Student: A phenylalanine on a helix sits amid the site on our target, a bacterial polymerase nucleotidyl transferase domain-containing protein. The binder is an antibody Fv.

Target: MDNPNLTKNQKAALQGYLGILQRNYQDKILQVVLFGSVARGECDQESDIDLLVVLKNGDRRLRDEISMASFDLILKYDVILSPMVMDRETYEWHKRYKDPLYNSIKKDGIDLWMKR

Starting design: VH: EVKLQESGGGLVQPGGSLKLSCATSGFTSKRGPMYWVRQTPEKRLEWVAYINHYGNFTYYPDTVKGRFTISRDNAKNTLYLQMSRLKSEDTAMYYCARVRLRVGLDYWGQGTTVTVSS VL: DIVLTQSPSSLSASLGDTITITCHASQNGDAIHSWYQQKPGNIPKLLIYKNSNLHTGVPSRFSGSGSGTGFTLTISSLQPEDIATYYCQQHFRLAITFGGGTKLEIK

How should I read the results?

Tutor: All structures and binding outcomes here are computed predictions, not measurements. Numbering is sequential along each chain. HC and LC mark the binder's heavy and light chains, and unmarked residues are the target's.

Student: What happens with HC Asn52 to Ser, HC Phe57 to Gly, HC Tyr59 to Gln and LC Lys50 to Gly?

Tutor: That design scores far below the start, with no reliable placement on the target. It gives up HC Phe57 against Asp64 and Ser67, HC Tyr59 against Met68, and the LC Lys50 salt bridge to Asp78. Any of these losses could matter.

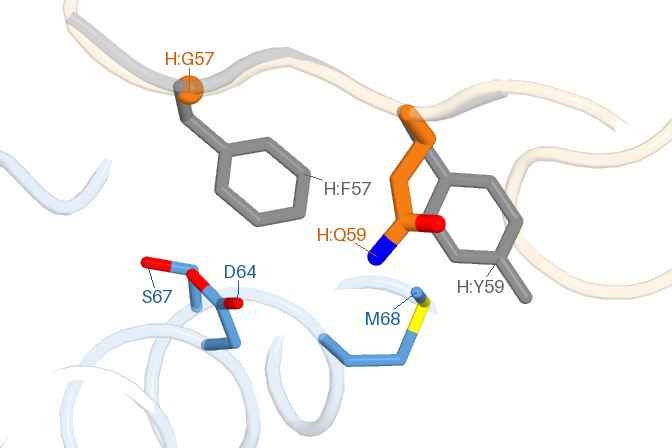
HC Phe57 to Gly and HC Tyr59 to Gln, overlaid on the earlier pose, with old side chains gray, new ones orange, and target Asp64, Ser67 and Met68 blue. In every panel, a dashed line is a polar contact in that particular model; only those that persist from model to model count as bonds in the text.

Student: And HC Arg31 to Leu, HC Arg100 to Gln, LC Lys50 to Gly and LC Arg93 to Asn?

Tutor: The predicted effect is strongly negative, and the binding geometry becomes uncertain. HC Arg31 has no stable contact, but the other three pair with Glu46, Asp78 and Asp72, respectively. Removing so much positive charge probably suits this acidic surface poorly.

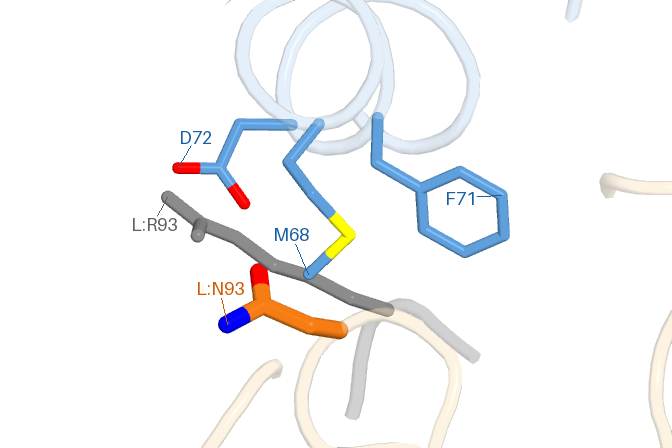
LC Arg93 to Asn, with target Met68, Phe71 and Asp72.

Student: What about HC Leu101 to Ile, HC Arg102 to Ile and LC Leu94 to Pro?

Tutor: It scores about level, so the start remains the working design. HC Ile101 keeps Ile80, HC Ile102 lies against Ile74, Asp78 and Val79, and LC Pro94 covers Met68 and Phe71 as leucine does. Nonpolar packing seems preserved, although HC Arg100 loses its bridge to Glu46.

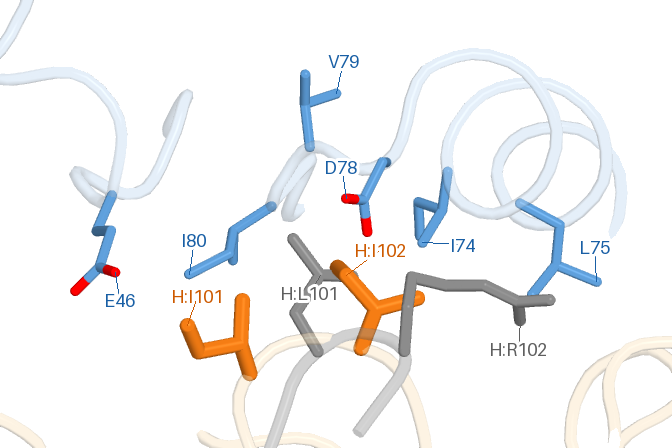
HC Arg102 to Ile and HC Leu101 to Ile, with target Glu46, Ile74, Asp78 and Ile80.

Student: How about HC Tyr50 to Thr, LC Arg93 to Tyr and LC Leu94 to Val?

Tutor: By the model, this is far less likely to bind, and no dependable pose emerges. HC Tyr50 and LC Leu94 both rest on Phe71, the helix phenylalanine. Shorter side chains may leave its ring uncovered, and the charge pairing with Asp72 goes too.

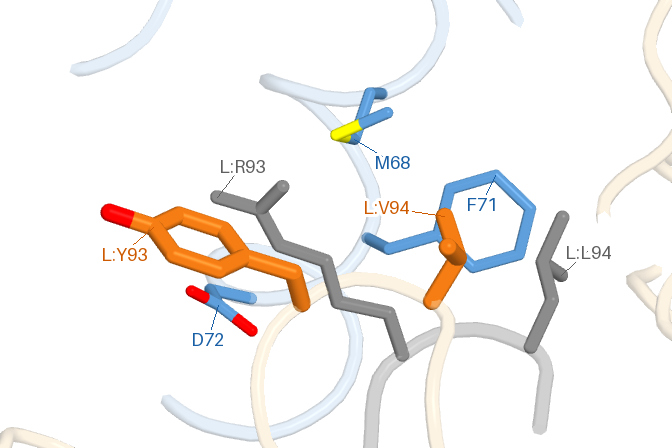
LC Arg93 to Tyr and LC Leu94 to Val, with target Met68, Phe71 and Asp72.

Student: And HC His53 to Ser, HC Leu101 to Trp, HC Arg102 to Ile and LC Leu94 to Lys?

Tutor: These are expected to reduce affinity sharply. The new contacts are unclear, but the histidine that hydrogen-bonds to Asp48 is gone, tryptophan may crowd Ile74 and Ile80, and lysine would bring charge to nonpolar Met68 and Phe71.

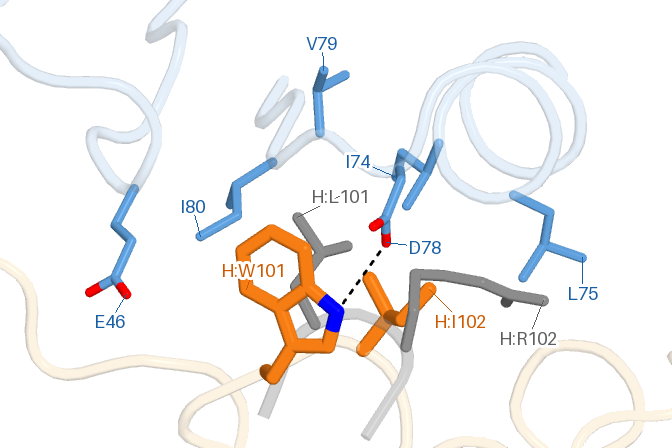
HC Arg102 to Ile and HC Leu101 to Trp, with target Ile74, Leu75, Asp78 and Ile80.

Student: What do HC Tyr54 to Thr, LC Asp30 to Tyr and LC Leu94 to Ile do?

Tutor: The design scores below the start. HC Tyr54 fits against Phe35, Ser82 and Met84 and hydrogen-bonds to Asp50 and the Ser82 backbone, whereas threonine reaches only Met84. Both LC replacements keep their contacts, making the lost tyrosine the likeliest cause.

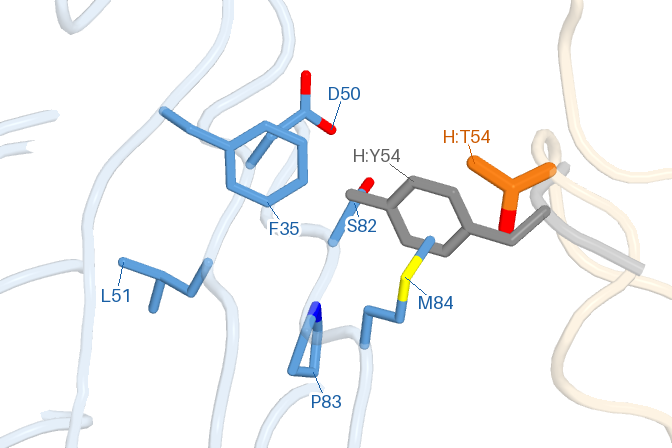
HC Tyr54 to Thr, with target Phe35, Asp50, Ser82 and Met84.

Student: And LC Arg93 to Ile alone?

Tutor: Its predicted effect is negative. Arginine lies along Met68 and pairs with Asp72. The short, branched isoleucine only grazes those residues, Phe71 and Leu75, apparently offering little in exchange.

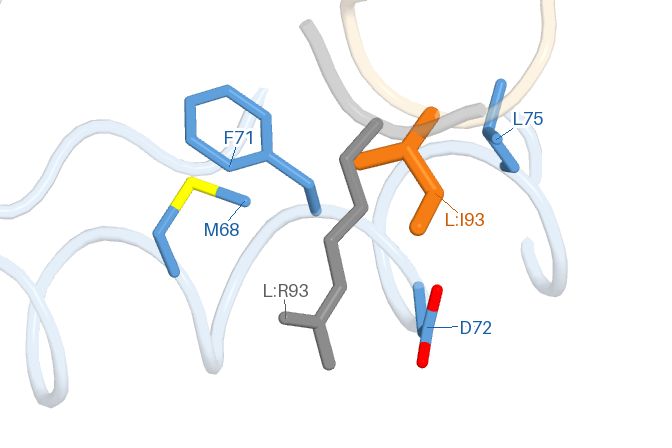
LC Arg93 to Ile, with target Met68, Phe71, Asp72 and Leu75.

Student: What about LC Ile32 to Tyr, LC His55 to Phe and LC Leu94 to Pro?

Tutor: This scores above the start and becomes the working design. LC Tyr32 keeps the Leu75 contact and adds a hydrogen bond to Asp78, a plausible but unisolated source of the gain. LC Pro94 still covers Met68 and Phe71, and LC position 55 makes no lasting contact either way. Elsewhere, HC Asn56 gains a hydrogen bond to the Val85 backbone, while HC Arg100 releases Glu46.

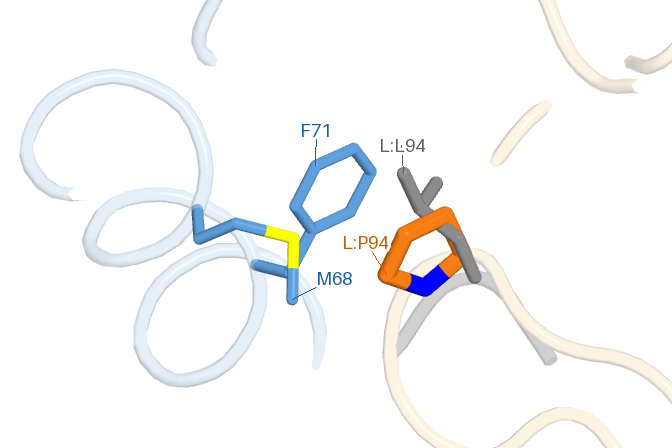
LC Leu94 to Pro, with target Met68 and Phe71.

Student: From there, HC Asn52 to Ser, HC Tyr54 to Lys, HC Tyr59 to Val and LC Arg93 to Trp?

Tutor: Binding is much less likely, by the model, which cannot place this design reliably. It removes the HC Tyr54 ring from Phe35 and Met84, changes two partners of Met68 and forfeits the Asp72 salt bridge. Their separate costs are unknown.

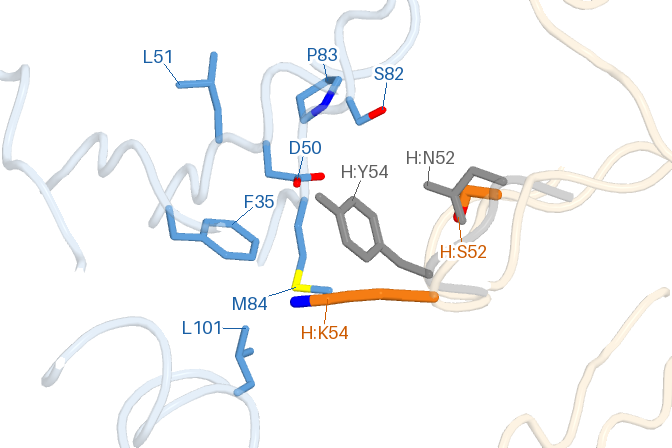
HC Tyr54 to Lys and HC Asn52 to Ser, overlaid on the earlier pose, with target Phe35, Asp50, Pro83 and Met84.

Student: And HC His53 to Lys alone?

Tutor: That is expected to enhance affinity, and it joins the working design. Histidine only brushes Asp48, Asp50 and Ser82 at this stage. Lysine, longer and positively charged, forms salt bridges with both aspartates, which probably explains the gain.

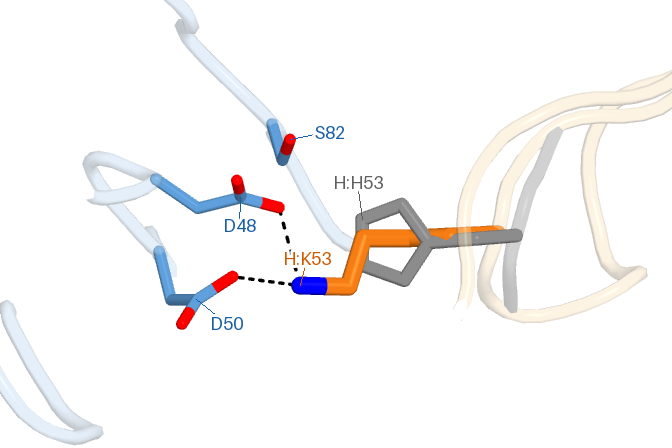
HC His53 to Lys, with target Asp48, Asp50 and Ser82.

Student: How about HC Asn56 to Asp, HC Val99 to Leu, LC Ala31 to Lys and LC Arg93 to Leu?

Tutor: The predicted effect is positive, and all four carry forward. LC Leu93 trades Met68 and Asp72 for hydrophobic contact with Phe71, Ile74 and Leu75. Leucine branches farther from the backbone than isoleucine and may fit better, though its surroundings have also changed. LC Lys31 adds a hydrogen bond to the Lys76 backbone, HC Asp56 keeps Val85 and adds Met84, and HC Leu99 has no stable contact. HC Tyr54 loses its Ser82 bond and Pro83 contact. No single replacement can take the credit.

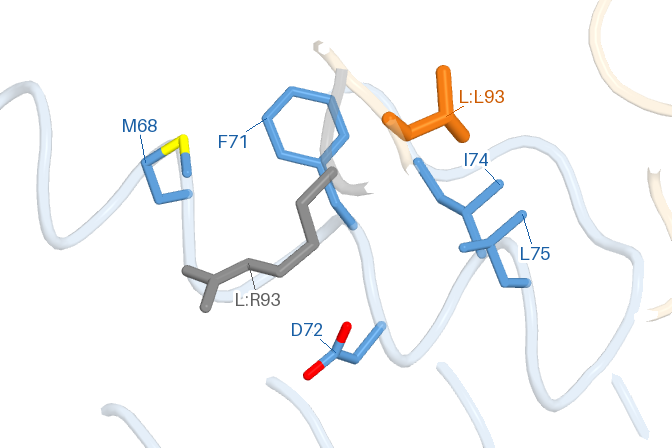
LC Arg93 to Leu, with target Met68, Phe71, Asp72, Ile74 and Leu75.

Student: What does HC Leu101 to Ile do by itself?

Tutor: Predicted affinity hardly changes, so leucine stays. Both isomers sit against Ile80. The LC Lys31 bond to Lys76 disappears without evident cost.

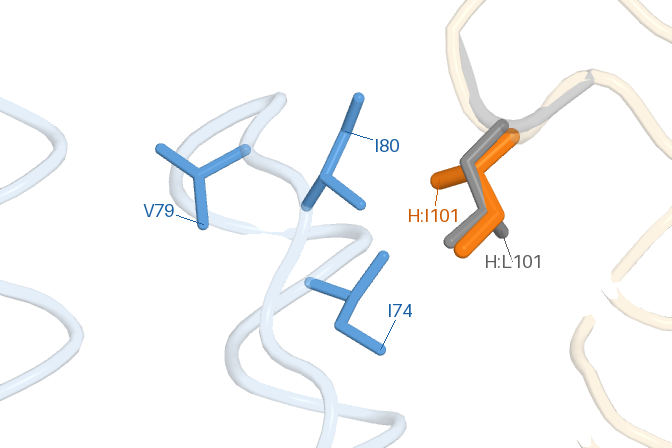
HC Leu101 to Ile, with target Ile74, Val79 and Ile80.

Student: And HC Leu101 to Tyr?

Tutor: It scores about the same and is not kept. The ring reaches Ile74 as well as Ile80, but HC Arg102 leaves Ile80 and LC Lys31 loses its bond, so the changes may cancel.

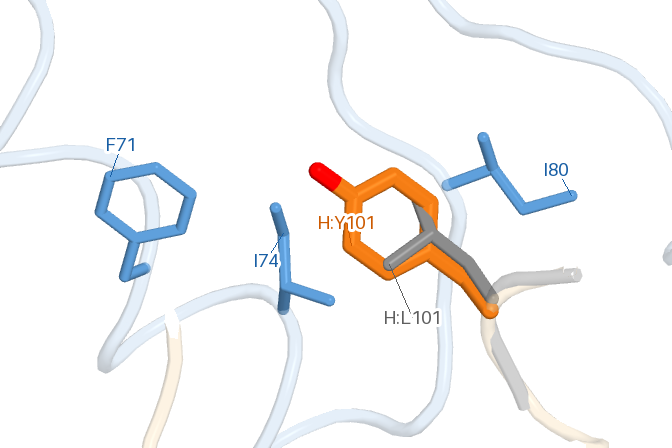
HC Leu101 to Tyr, with target Phe71, Ile74 and Ile80.

Student: What about HC Lys53 to Glu, LC Lys50 to Arg and LC Phe92 to Trp?

Tutor: Together they are expected to reduce affinity. HC Glu53 hydrogen-bonds to Ser82 but puts negative charge beside Asp48 and Asp50. Repulsion in place of two salt bridges is the likely cause, since LC Arg50 still pairs with Asp78 and either ring at LC position 92 merely skims Leu75.

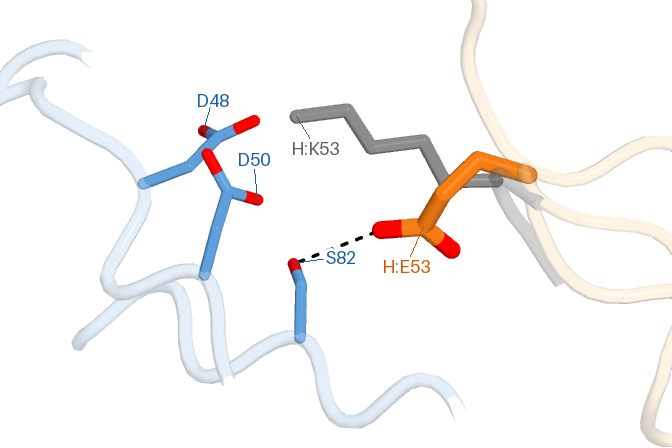
HC Lys53 to Glu, with target Asp48, Asp50 and Ser82.

Student: And HC Phe57 to Val, LC Tyr32 to Ile and LC Leu93 to Pro?

Tutor: This scores far below the working design. HC Phe57 spans Asp64, Ser67, Met68 and Phe71, while valine keeps only Ser67. LC Ile32 loses the Asp78 bond and most contact with Leu75, and LC Pro93 retains just Phe71. Thinner packing all along the helix probably accounts for the drop.

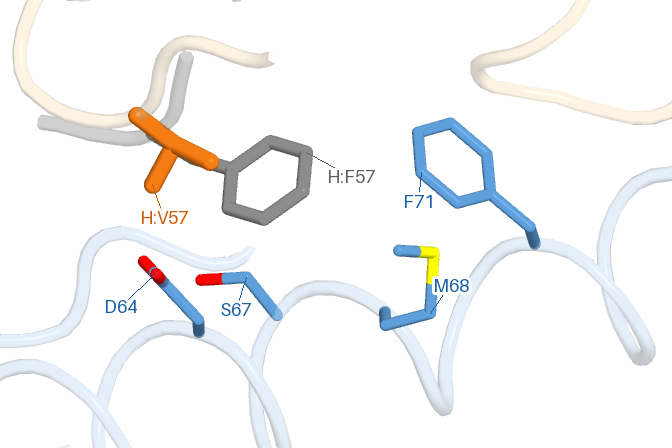
HC Phe57 to Val, with target Asp64, Ser67, Met68 and Phe71.

Student: Which design is best overall?

Tutor: The one carrying HC Lys53, HC Asp56, HC Leu99, LC Lys31, LC Tyr32, LC Phe55, LC Leu93 and LC Pro94. It scores far above the start, with a confidently predicted interface.

Final design: VH: EVKLQESGGGLVQPGGSLKLSCATSGFTSKRGPMYWVRQTPEKRLEWVAYINKYGDFTYYPDTVKGRFTISRDNAKNTLYLQMSRLKSEDTAMYYCARLRLRVGLDYWGQGTTVTVSS VL: DIVLTQSPSSLSASLGDTITITCHASQNGDKYHSWYQQKPGNIPKLLIYKNSNLFTGVPSRFSGSGSGTGFTLTISSLQPEDIATYYCQQHFLPAITFGGGTKLEIK

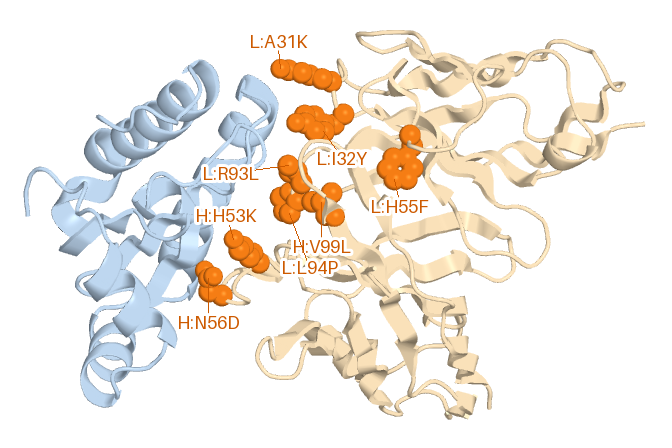
The final complex, with the target pale blue, the binder pale orange and side chains that differ from the start as orange spheres.

Student: So what does this target want from a binder?

Tutor: The predictions favor broad nonpolar cover over Met68, Phe71, Ile74 and Leu75, from aromatic HC Tyr50, HC Phe57 and HC Tyr59 alongside LC Leu93 and LC Pro94. They also favor HC Tyr54 against Phe35 and Met84, and a hydrogen bond from HC position 56 to the Val85 backbone.

For the surrounding acids, they favor positive charges and hydrogen-bond donors: HC Lys53 at Asp48 and Asp50, HC Arg102 at Glu46 and Asp78, and LC Lys50 and LC Tyr32 at Asp78. HC position 101 accepts leucine, isoleucine or tyrosine against Ile80.

Mostly from combined replacements, the predictions argue against shrinking the contacting aromatics, removing several positive charges at once, or placing an acid at HC position 53.